# Side-chain replacements in a nanobody against a HEPN AbiU2-like protein

The target is a HEPN AbiU2-like domain-containing protein from Alphaproteobacteria.

Target sequence: MLSIKNKIWLLDEVVSTAFGSWHIYLAGHDKFSDWPEECRSQSAYRGYTTLRSLLCHSLMVACYALVDSSNKAYSLHHAVKDPDLIVTPMAVNKCENCLRLRSKIATYRNNVTAHVNNRRTQSEWAQFANIKNGEIDAFLLSARAVVEELGKVNLGTEFVPSSRMPFQRDFNEFCRVIIDNKS

Starting nanobody, numbered sequentially: QVQLQESGGGLVQAGGSLRLSCTTSGLTFSNYLISWFRQAPGEEREFVGAIFTRGSGTDYADSVKGRFTISRDNAKNTFYLQMNSLKTEDTAVYYCAAISVLGVSLGGDYQYWGQGTQVTVSS

Predicted structure:
Amino acid sequence: MLSIKNKIWLLDEVVSTAFGSWHIYLAGHDKFSDWPEECRSQSAYRGYTTLRSLLCHSLMVACYALVDSSNKAYSLHHAVKDPDLIVTPMAVNKCENCLRLRSKIATYRNNVTAHVNNRRTQSEWAQFANIKNGEIDAFLLSARAVVEELGKVNLGTEFVPSSRMPFQRDFNEFCRVIIDNKS
Amino acid sequence: QVQLQESGGGLVQAGGSLRLSCTTSGLTFSNYLISWFRQAPGEEREFVGAIFTRGSGTDYADSVKGRFTISRDNAKNTFYLQMNSLKTEDTAVYYCAAISVLGVSLGGDYQYWGQGTQVTVSS
């Protein structure tokens, strides 16, 4: 059975995965349109679209893990009802914000597993589940607030959240290093 | 398939040391929480400590803090439990277990378990 610390650690890592996927997706989206013409070959475009699809999938899998209400999961839903945890009204309220998106997140997962072969000219979550970027932003901020509140209240200074890493800056630096080494 | 195999158990005198290894295979790209548990005859399985496959930080049960250290070697896909200042109360079968950060959590339980390795601490 997972300890209190391990439960919060696991949730923090899931939130961190979601933020990283989302922020790298946003940074990469903006960067490809700004690439020099000689770097936008068909092969480069296919590589970029593959990366975007993997980031979309990683994002939505992580988001689903955070709101999964099944008896086989430990999500934000379970954490705010866990008798072993000290849970504040703020954590419950922020968790409810995440749960409002649960049906759309589940729809995305189900549609992706159905192997849709259409070309994707929009974000995959808009195409498969009618999820807007602003809804993803709101979801992630709420999920982080739940985990940070649970961490602060139950673990105090022992809890160090990982979801505030500068994912976009680190990805931009990675891209810069790759480009400089090719020139 | 995720597989975990413990090794390094044996007989040691009280005050001695042992290092257990948990060799892993089939871990996906995702992060996992790798944990050590132990079970003495007639007792429930007891948490010993945990580490992520990626990232930092460790967790230990109070009964082993300061005596046991968890580490990893990602190049060898191996996780270690260094046990120092062993006591007869540390006698148990030691298991490693894993749960994926992005995988299904089984009601707050670990998804994969090794077969265990016996540690016997004699007085």
């Amino acid at each position: 059975m997972l300890s209190i610390k391990n439960k919060i650690w696991l949730l923090d890592e899931v939130v961190s995965t979601a933020f990283g996927s989302w922020h790298i997706y946003l940074a990469g989206h903006d960067k490809f349109s700004d690439w020099p013409e000689e770097c936008r070959s068909q092969s480069a475009y296919r590589g970029y679209t593959t990366l975007r699809s993997l980031l979309c999938h990683s994002l939505m899998v992580a988001c689903y893990a955070l709101v999964d209400s099944s008896n086989k999961a430990y999500s934000l839903h379970h954490a705010v009802k866990d008798p072993d945890l000290i849970v504040t009204p703020m954590a419950v309220n922020k968790c409810e914000n995440c749960l409002r998106l649960r049906s759309k997140i589940a729809t995305y997962r189900n549609n992706v597993t159905a192997h849709v072969n259409n070309r994707r000219t929009q974000s995959e979550w808009a195409q498969f589940a009618n999820i807007k970027n602003g809804e993803i932003d709101a979801f992630l901020l709420s999920a982080r607030a739940v985990v940070e509140e649970l961490g602060k209240v139950n673990l105090g200074t022992e809890f160090v959240p990982s979801s505030r890493m500068p994912f976009q800056r680190d990805f931009n630096e990675f891209c810069r290093v790759i480009i400089d080494n090719k020139s | 398939q995720v597989q975990l195999q413990e090794s390094g158990g044996g007989l040691v005198q009280a005050g001695g040391s042992l290092r257990l290894s948990c060799t892993t295979s089939g871990l996906t790209f995702s992060n996992y929480l790798i944990s050590w548990f132990r079970q003495a005859p007639g007792e429930e399985r007891e948490f010993v400590g945990a580490i992520f496959t990626r990232g930092s930080g460790t967790d230990y049960a109070d009964s082993v803090k300061g005596r046991f250290t968890i580490s990893r070697d990602n190049a060898k896909n191996t996780f270690y439990l260094q046990m120092n200042s062993l006591k007869t109360e540390d006698t148990a079968v030691y298991y490693c277990a894993a749960i994926s950060v992005l995988g299904v959590s089984l009601g707050g339980d670990y998804q994969y378990w090794g077969q265990g390795t016996q540690v016997t601490v004699s007085s």

All structures and binding effects are computed rather than measured, and may be mistaken.

## 1. Val101Arg

Predicted affinity is reduced after Val101Arg in CDR3. In the starting design, which remains the reference, Val101 rests against target residues Leu10, Glu13 and Val14. The variant has no reliable pose. Although arginine could in principle pair with the glutamate, its length and charge probably suit this partly hydrophobic helix face poorly.

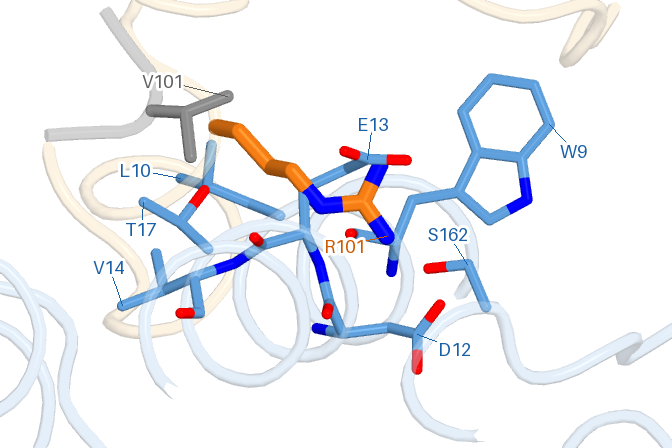
Val101Arg near target Leu10, Glu13 and Val14, with the variant laid onto the earlier pose (old side chain gray, new orange, target blue). In every panel, a dashed line is a polar contact in that particular model; the description keeps to bonds found in a majority of the models.

## 2. Leu102Tyr/Leu106Pro

After Leu102Tyr/Leu106Pro in CDR3, the binder is predicted to hold the target more tightly than the reference does. Leu102 touches target Thr17 and Ala62, whereas the tyrosine ring spreads over Val14, Val61, Ala62 and Ala65. Pro106 gives up a backbone hydrogen bond with target Lys72 and lies against Asn71, Ala73 and His78. Binder Val104 gains packing on target Tyr74, while Val101 loses Glu13.

Broader hydrophobic coverage and a stiffer loop could each help, but their effects are not separated. This variant becomes the reference.

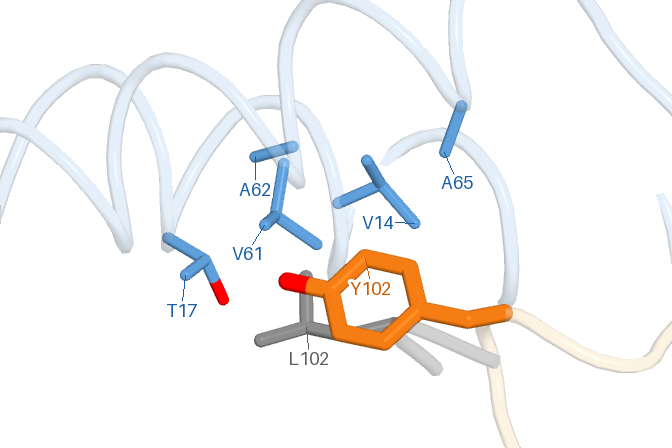
Leu102Tyr with target Val14, Thr17, Val61, Ala62 and Ala65.

## 3. Val104Ile

Val104Ile in CDR3 gives a far looser predicted binder than the reference. Val104 packs against target Leu10 and Tyr74 and shares a backbone hydrogen bond with the latter. The isoleucine variant cannot be placed with confidence, and the contacts do not explain so large an effect from one added carbon. Valine is retained.

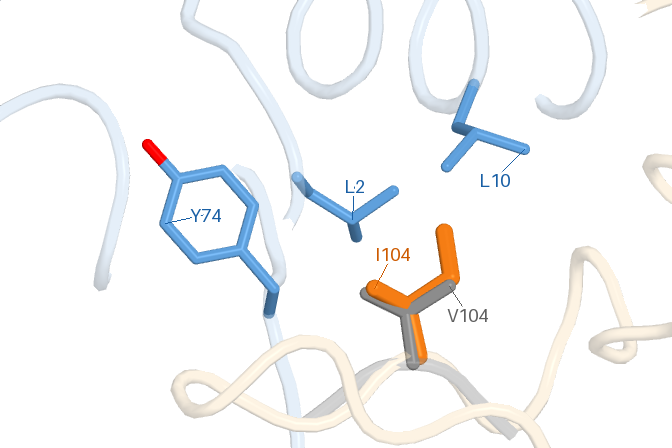
Val104Ile with target Leu2, Leu10 and Tyr74.

## 4. Gly55Tyr/Tyr102Trp

Gly55Tyr/Tyr102Trp sharply lowers predicted affinity. Gly55 in CDR2 has no persistent target contact, while Tyr102 covers the patch around target Val61 and Ala62. No dependable pose emerges. Tryptophan may be too bulky for that patch, or CDR2 may need the flexibility of glycine. Neither replacement is kept.

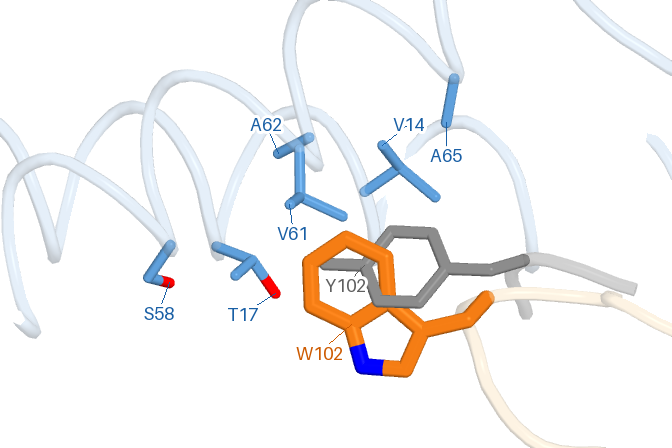
Tyr102Trp with target Val14, Val61, Ala62 and Ala65.

## 5. Val104Leu

As a result of Val104Leu, predicted affinity increases. Leucine preserves the packing on target Leu10 and Tyr74 and the backbone bond with Tyr74, and also reaches Lys7. Binder Ile99 now touches target Leu10, and Val101 regains Glu13. The longer side chain appears to fill the space between the target's first helix and Tyr74 more completely than valine. This variant becomes the reference.

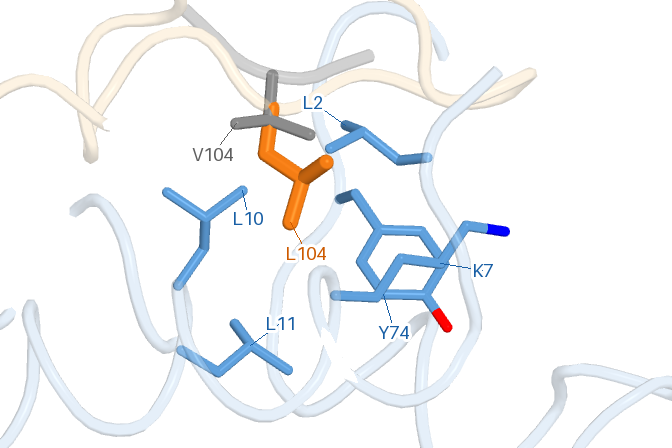
Val104Leu with target Lys7, Leu10, Leu11 and Tyr74.

## 6. Gly57Gln/Leu104Arg

With Gly57Gln/Leu104Arg, the binder may well bind much less avidly, according to the prediction. In CDR2, Gly57 only grazes target Trp9, whereas Gln57 packs against it and hydrogen-bonds to the backbone of target Val160. Arg104 forms a salt bridge with target Asp68 but abandons the leucine's packing and backbone bond. Binder Pro106 loses target Asn71 and Ala73, and Gly108 loses its backbone bond with target Leu2.

The new polar contacts seem a poor exchange for a well-seated CDR3, though neither replacement is isolated. The reference stands.

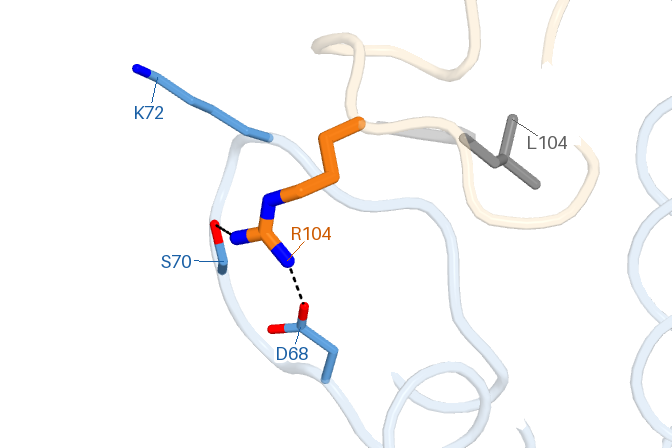
Leu104Arg with target Asp68, Ser70 and Lys72, the old binder laid onto the new pose.

## 7. Ser56Leu

Modelled affinity is reduced after Ser56Leu in CDR2. Ser56 makes no lasting contact, and leucine reaches target Ser162 and Met165. However, binder Pro106 loses target Asn71, and the backbone bond between binder Gly108 and target Leu2 disappears. The added packing may shift the binder at the expense of CDR3. Serine is retained.

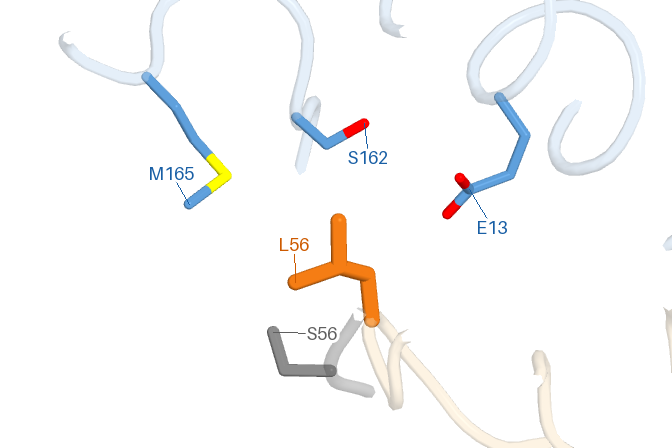
Ser56Leu with target Glu13, Ser162 and Met165.

## 8. Phe52Leu/Val101Ile

After Phe52Leu/Val101Ile, the binder is expected to grip the target more tightly than the reference does. In CDR2, Phe52 contacts target Trp9, Leu10 and Glu13, of which Leu52 keeps only Glu13. Ile101 has the same target partners as valine: Leu10, Glu13 and Val14. Binder Ile99 loses target Leu10.

These contacts alone do not account for the gain. Positions 52 and 101 face the same stretch of helix, so shrinking one while enlarging the other may improve their joint fit. Both replacements enter the reference.

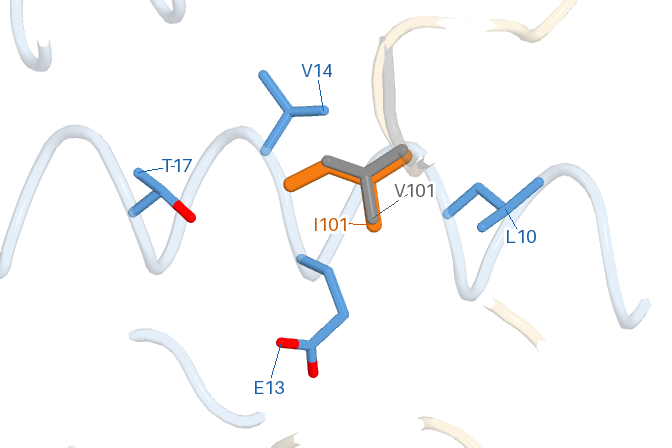
Val101Ile with target Leu10, Glu13, Val14 and Thr17.

## 9. Ala50Ile/Leu52Phe

Ala50Ile/Leu52Phe in CDR2 yields a much weaker predicted binder than the reference. Ala50 just brushes target Trp9, and Leu52 rests on target Glu13. With both enlarged, the pose is uncertain. Phenylalanine is accommodated in earlier designs, so Ile50, or crowding of the ring by Ile50 or Ile101, is a plausible cause. The pair is discarded.

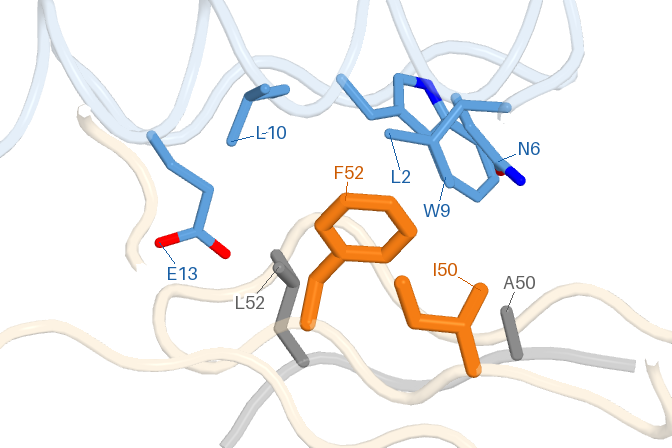
Ala50Ile/Leu52Phe with target Asn6, Trp9, Leu10 and Glu13.

## 10. Ser105Gly/Gly107Arg

Ser105Gly/Gly107Arg in CDR3 leaves predicted affinity essentially unchanged. Before and after, position 105 only skims target Lys72, Ala73 and Tyr74, and position 107 hardly meets target Met1. Binder Ile99 regains target Leu10, while Asp59 loses Trp9 and Leu104 loses a contact with Leu11. Both replaced positions appear peripheral, which would explain the tolerance. The reference is unchanged.

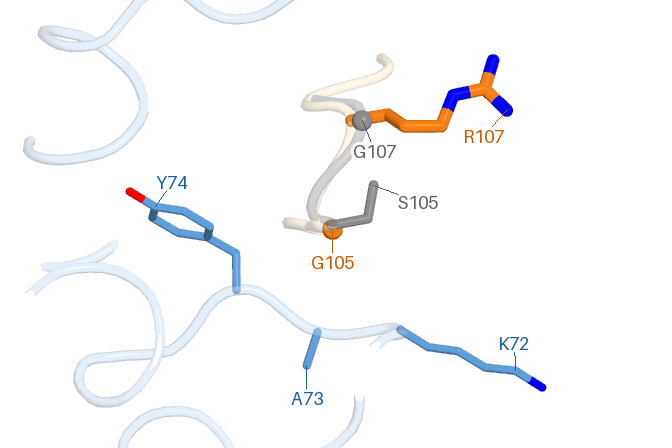
Ser105Gly/Gly107Arg with target Lys72, Ala73 and Tyr74.

## 11. Ala50Thr/Ile101Tyr

As a result of Ala50Thr/Ile101Tyr, computed affinity falls steeply. No credible pose is obtained. Tyrosine may be too large for the isoleucine's seat on target Leu10, Glu13 and Val14, and threonine may crowd the spot beside target Trp9. Either could be responsible, and neither is carried forward.

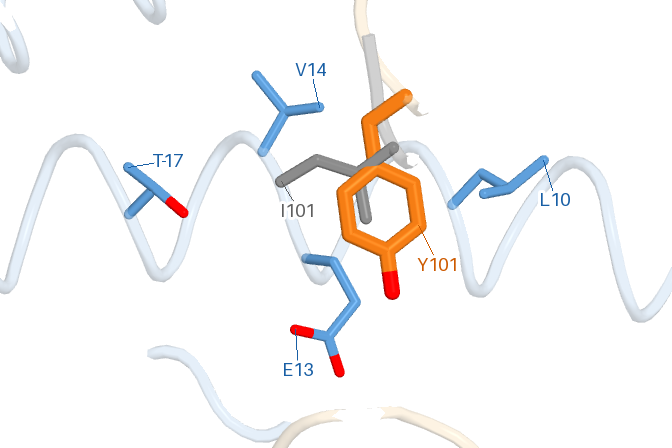
Ile101Tyr with target Leu10, Glu13, Val14 and Thr17.

## 12. Leu33Phe

With Leu33Phe in CDR1, the binder is predicted to bind far less avidly. Leu33 packs against target Asn6 and Leu10, and the phenylalanine adds Trp9. Target Glu13 loses its hydrogen bond from binder Asn31, gaining instead a backbone hydrogen bond from Thr53 and a salt bridge with Arg54. Binder Gly108 loses its bond with target Leu2, and binder Asp59 comes close to the like-charged target Glu158.

The larger ring seems to push the interface into a less favorable arrangement despite the new contacts. Leucine is retained.

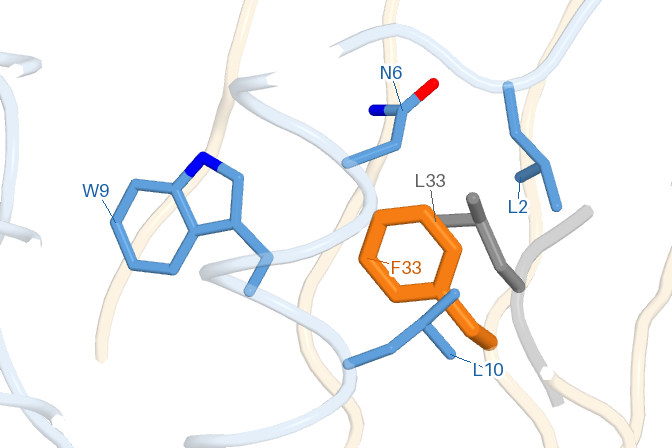
Leu33Phe with target Asn6, Trp9 and Leu10.

## 13. Ala50Tyr/Asp59Tyr

Predicted affinity is greatly reduced after Ala50Tyr/Asp59Tyr in CDR2. Asp59 packs against target Lys5 and Trp9, forms a salt bridge with Lys5 and hydrogen-bonds to Asn6. Tyrosine cannot supply that charge, and the ring at position 50 adds considerable bulk near target Trp9. Either change might explain why the variant finds no well-defined pose. The reference stands.

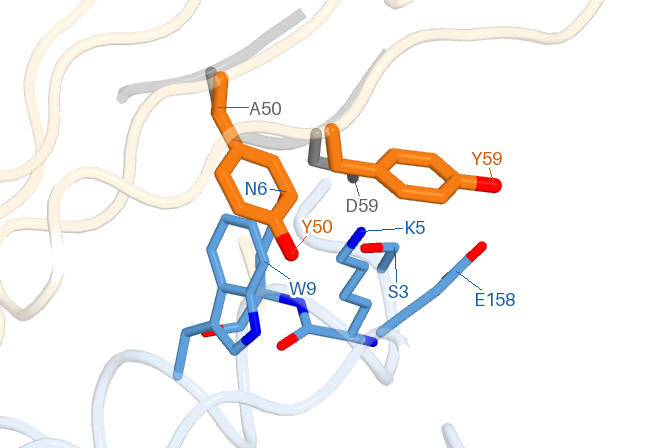
Ala50Tyr/Asp59Tyr near target Lys5, Asn6 and Trp9, with the variant laid onto the earlier pose.

## 14. Ile101Leu/Gly108Asn

After Ile101Leu/Gly108Asn in CDR3, the binder is expected to hold the target far more loosely than the reference does. Its placement is unresolved. Leucine branches farther from the backbone than isoleucine and may fit target Leu10, Glu13 and Val14 less well. Alternatively, asparagine may disturb the backbone geometry that lets Gly108 bond with target Leu2. Neither replacement is adopted.

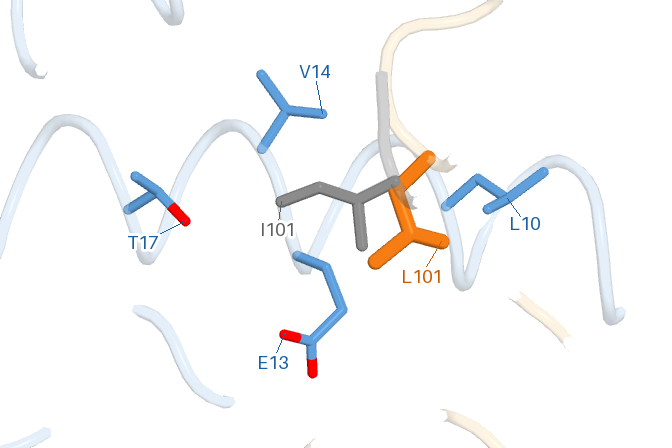
Ile101Leu with target Leu10, Glu13, Val14 and Thr17.

## 15. Leu104Ile

Leu104Ile gives about as tight a predicted binder as the reference. Isoleucine loses target Lys7 but keeps Leu10, Leu11, Tyr74 and the backbone bond with Tyr74. The same residue fares very poorly in variant 3, before Phe52Leu/Val101Ile, so its effect appears to depend on the surrounding sequence. Leucine is retained.

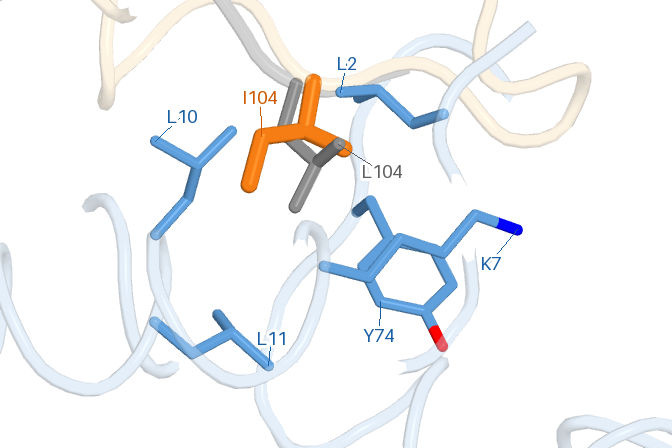
Leu104Ile with target Lys7, Leu10, Leu11 and Tyr74.

## The final design and what the target favors

The best design is variant 8, which differs from the start by Phe52Leu/Val101Ile/Leu102Tyr/Val104Leu/Leu106Pro. It has a confidently modelled interface and is predicted to bind far better than the starting nanobody.

Final sequence: QVQLQESGGGLVQAGGSLRLSCTTSGLTFSNYLISWFRQAPGEEREFVGAILTRGSGTDYADSVKGRFTISRDNAKNTFYLQMNSLKTEDTAVYYCAAISIYGLSPGGDYQYWGQGTQVTVSS

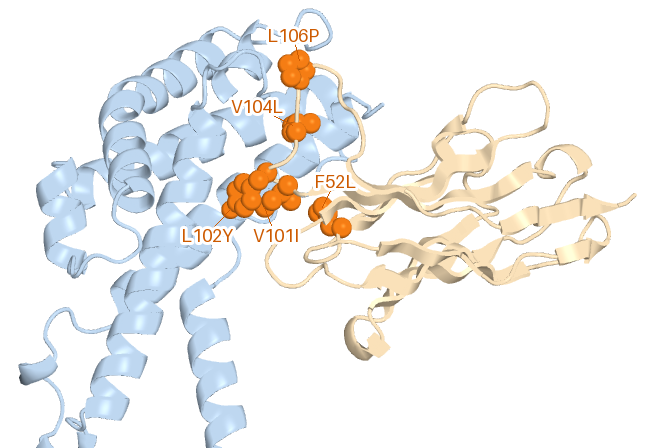
The final complex, with the target pale blue, the binder pale orange and side chains that differ from the start as orange spheres.

The predictions favor closely fitted hydrophobic side chains in CDR3. These are a compact, beta-branched residue at 101 against target Leu10, Glu13 and Val14, tyrosine at 102 over target Val14, Val61, Ala62 and Ala65, and leucine at 104 beside target Leu10, Leu11 and Tyr74. Isoleucine also serves at 104 in the final background. Binder Pro106 rests on target Lys72 and Ala73, and Ile99 and Tyr110 cover target Leu2.

Along the target's first helix, the favored design has leucines at binder positions 33 and 52, Asn31 hydrogen-bonded to target Glu13, and Asp59 paired with target Lys5 and Asn6. It also preserves the backbone bonds from binder Leu104 to target Tyr74 and from binder Gly108 to target Leu2. Binder positions 105 and 107 appear more permissive.

The predictions disfavor arginine at 101, phenylalanine at 33 and leucine at 56. Arginine at 104 and anything larger than alanine at 50 are also suspect, although both occur only alongside other replacements. Added contacts are not favored when they loosen the hold of CDR3.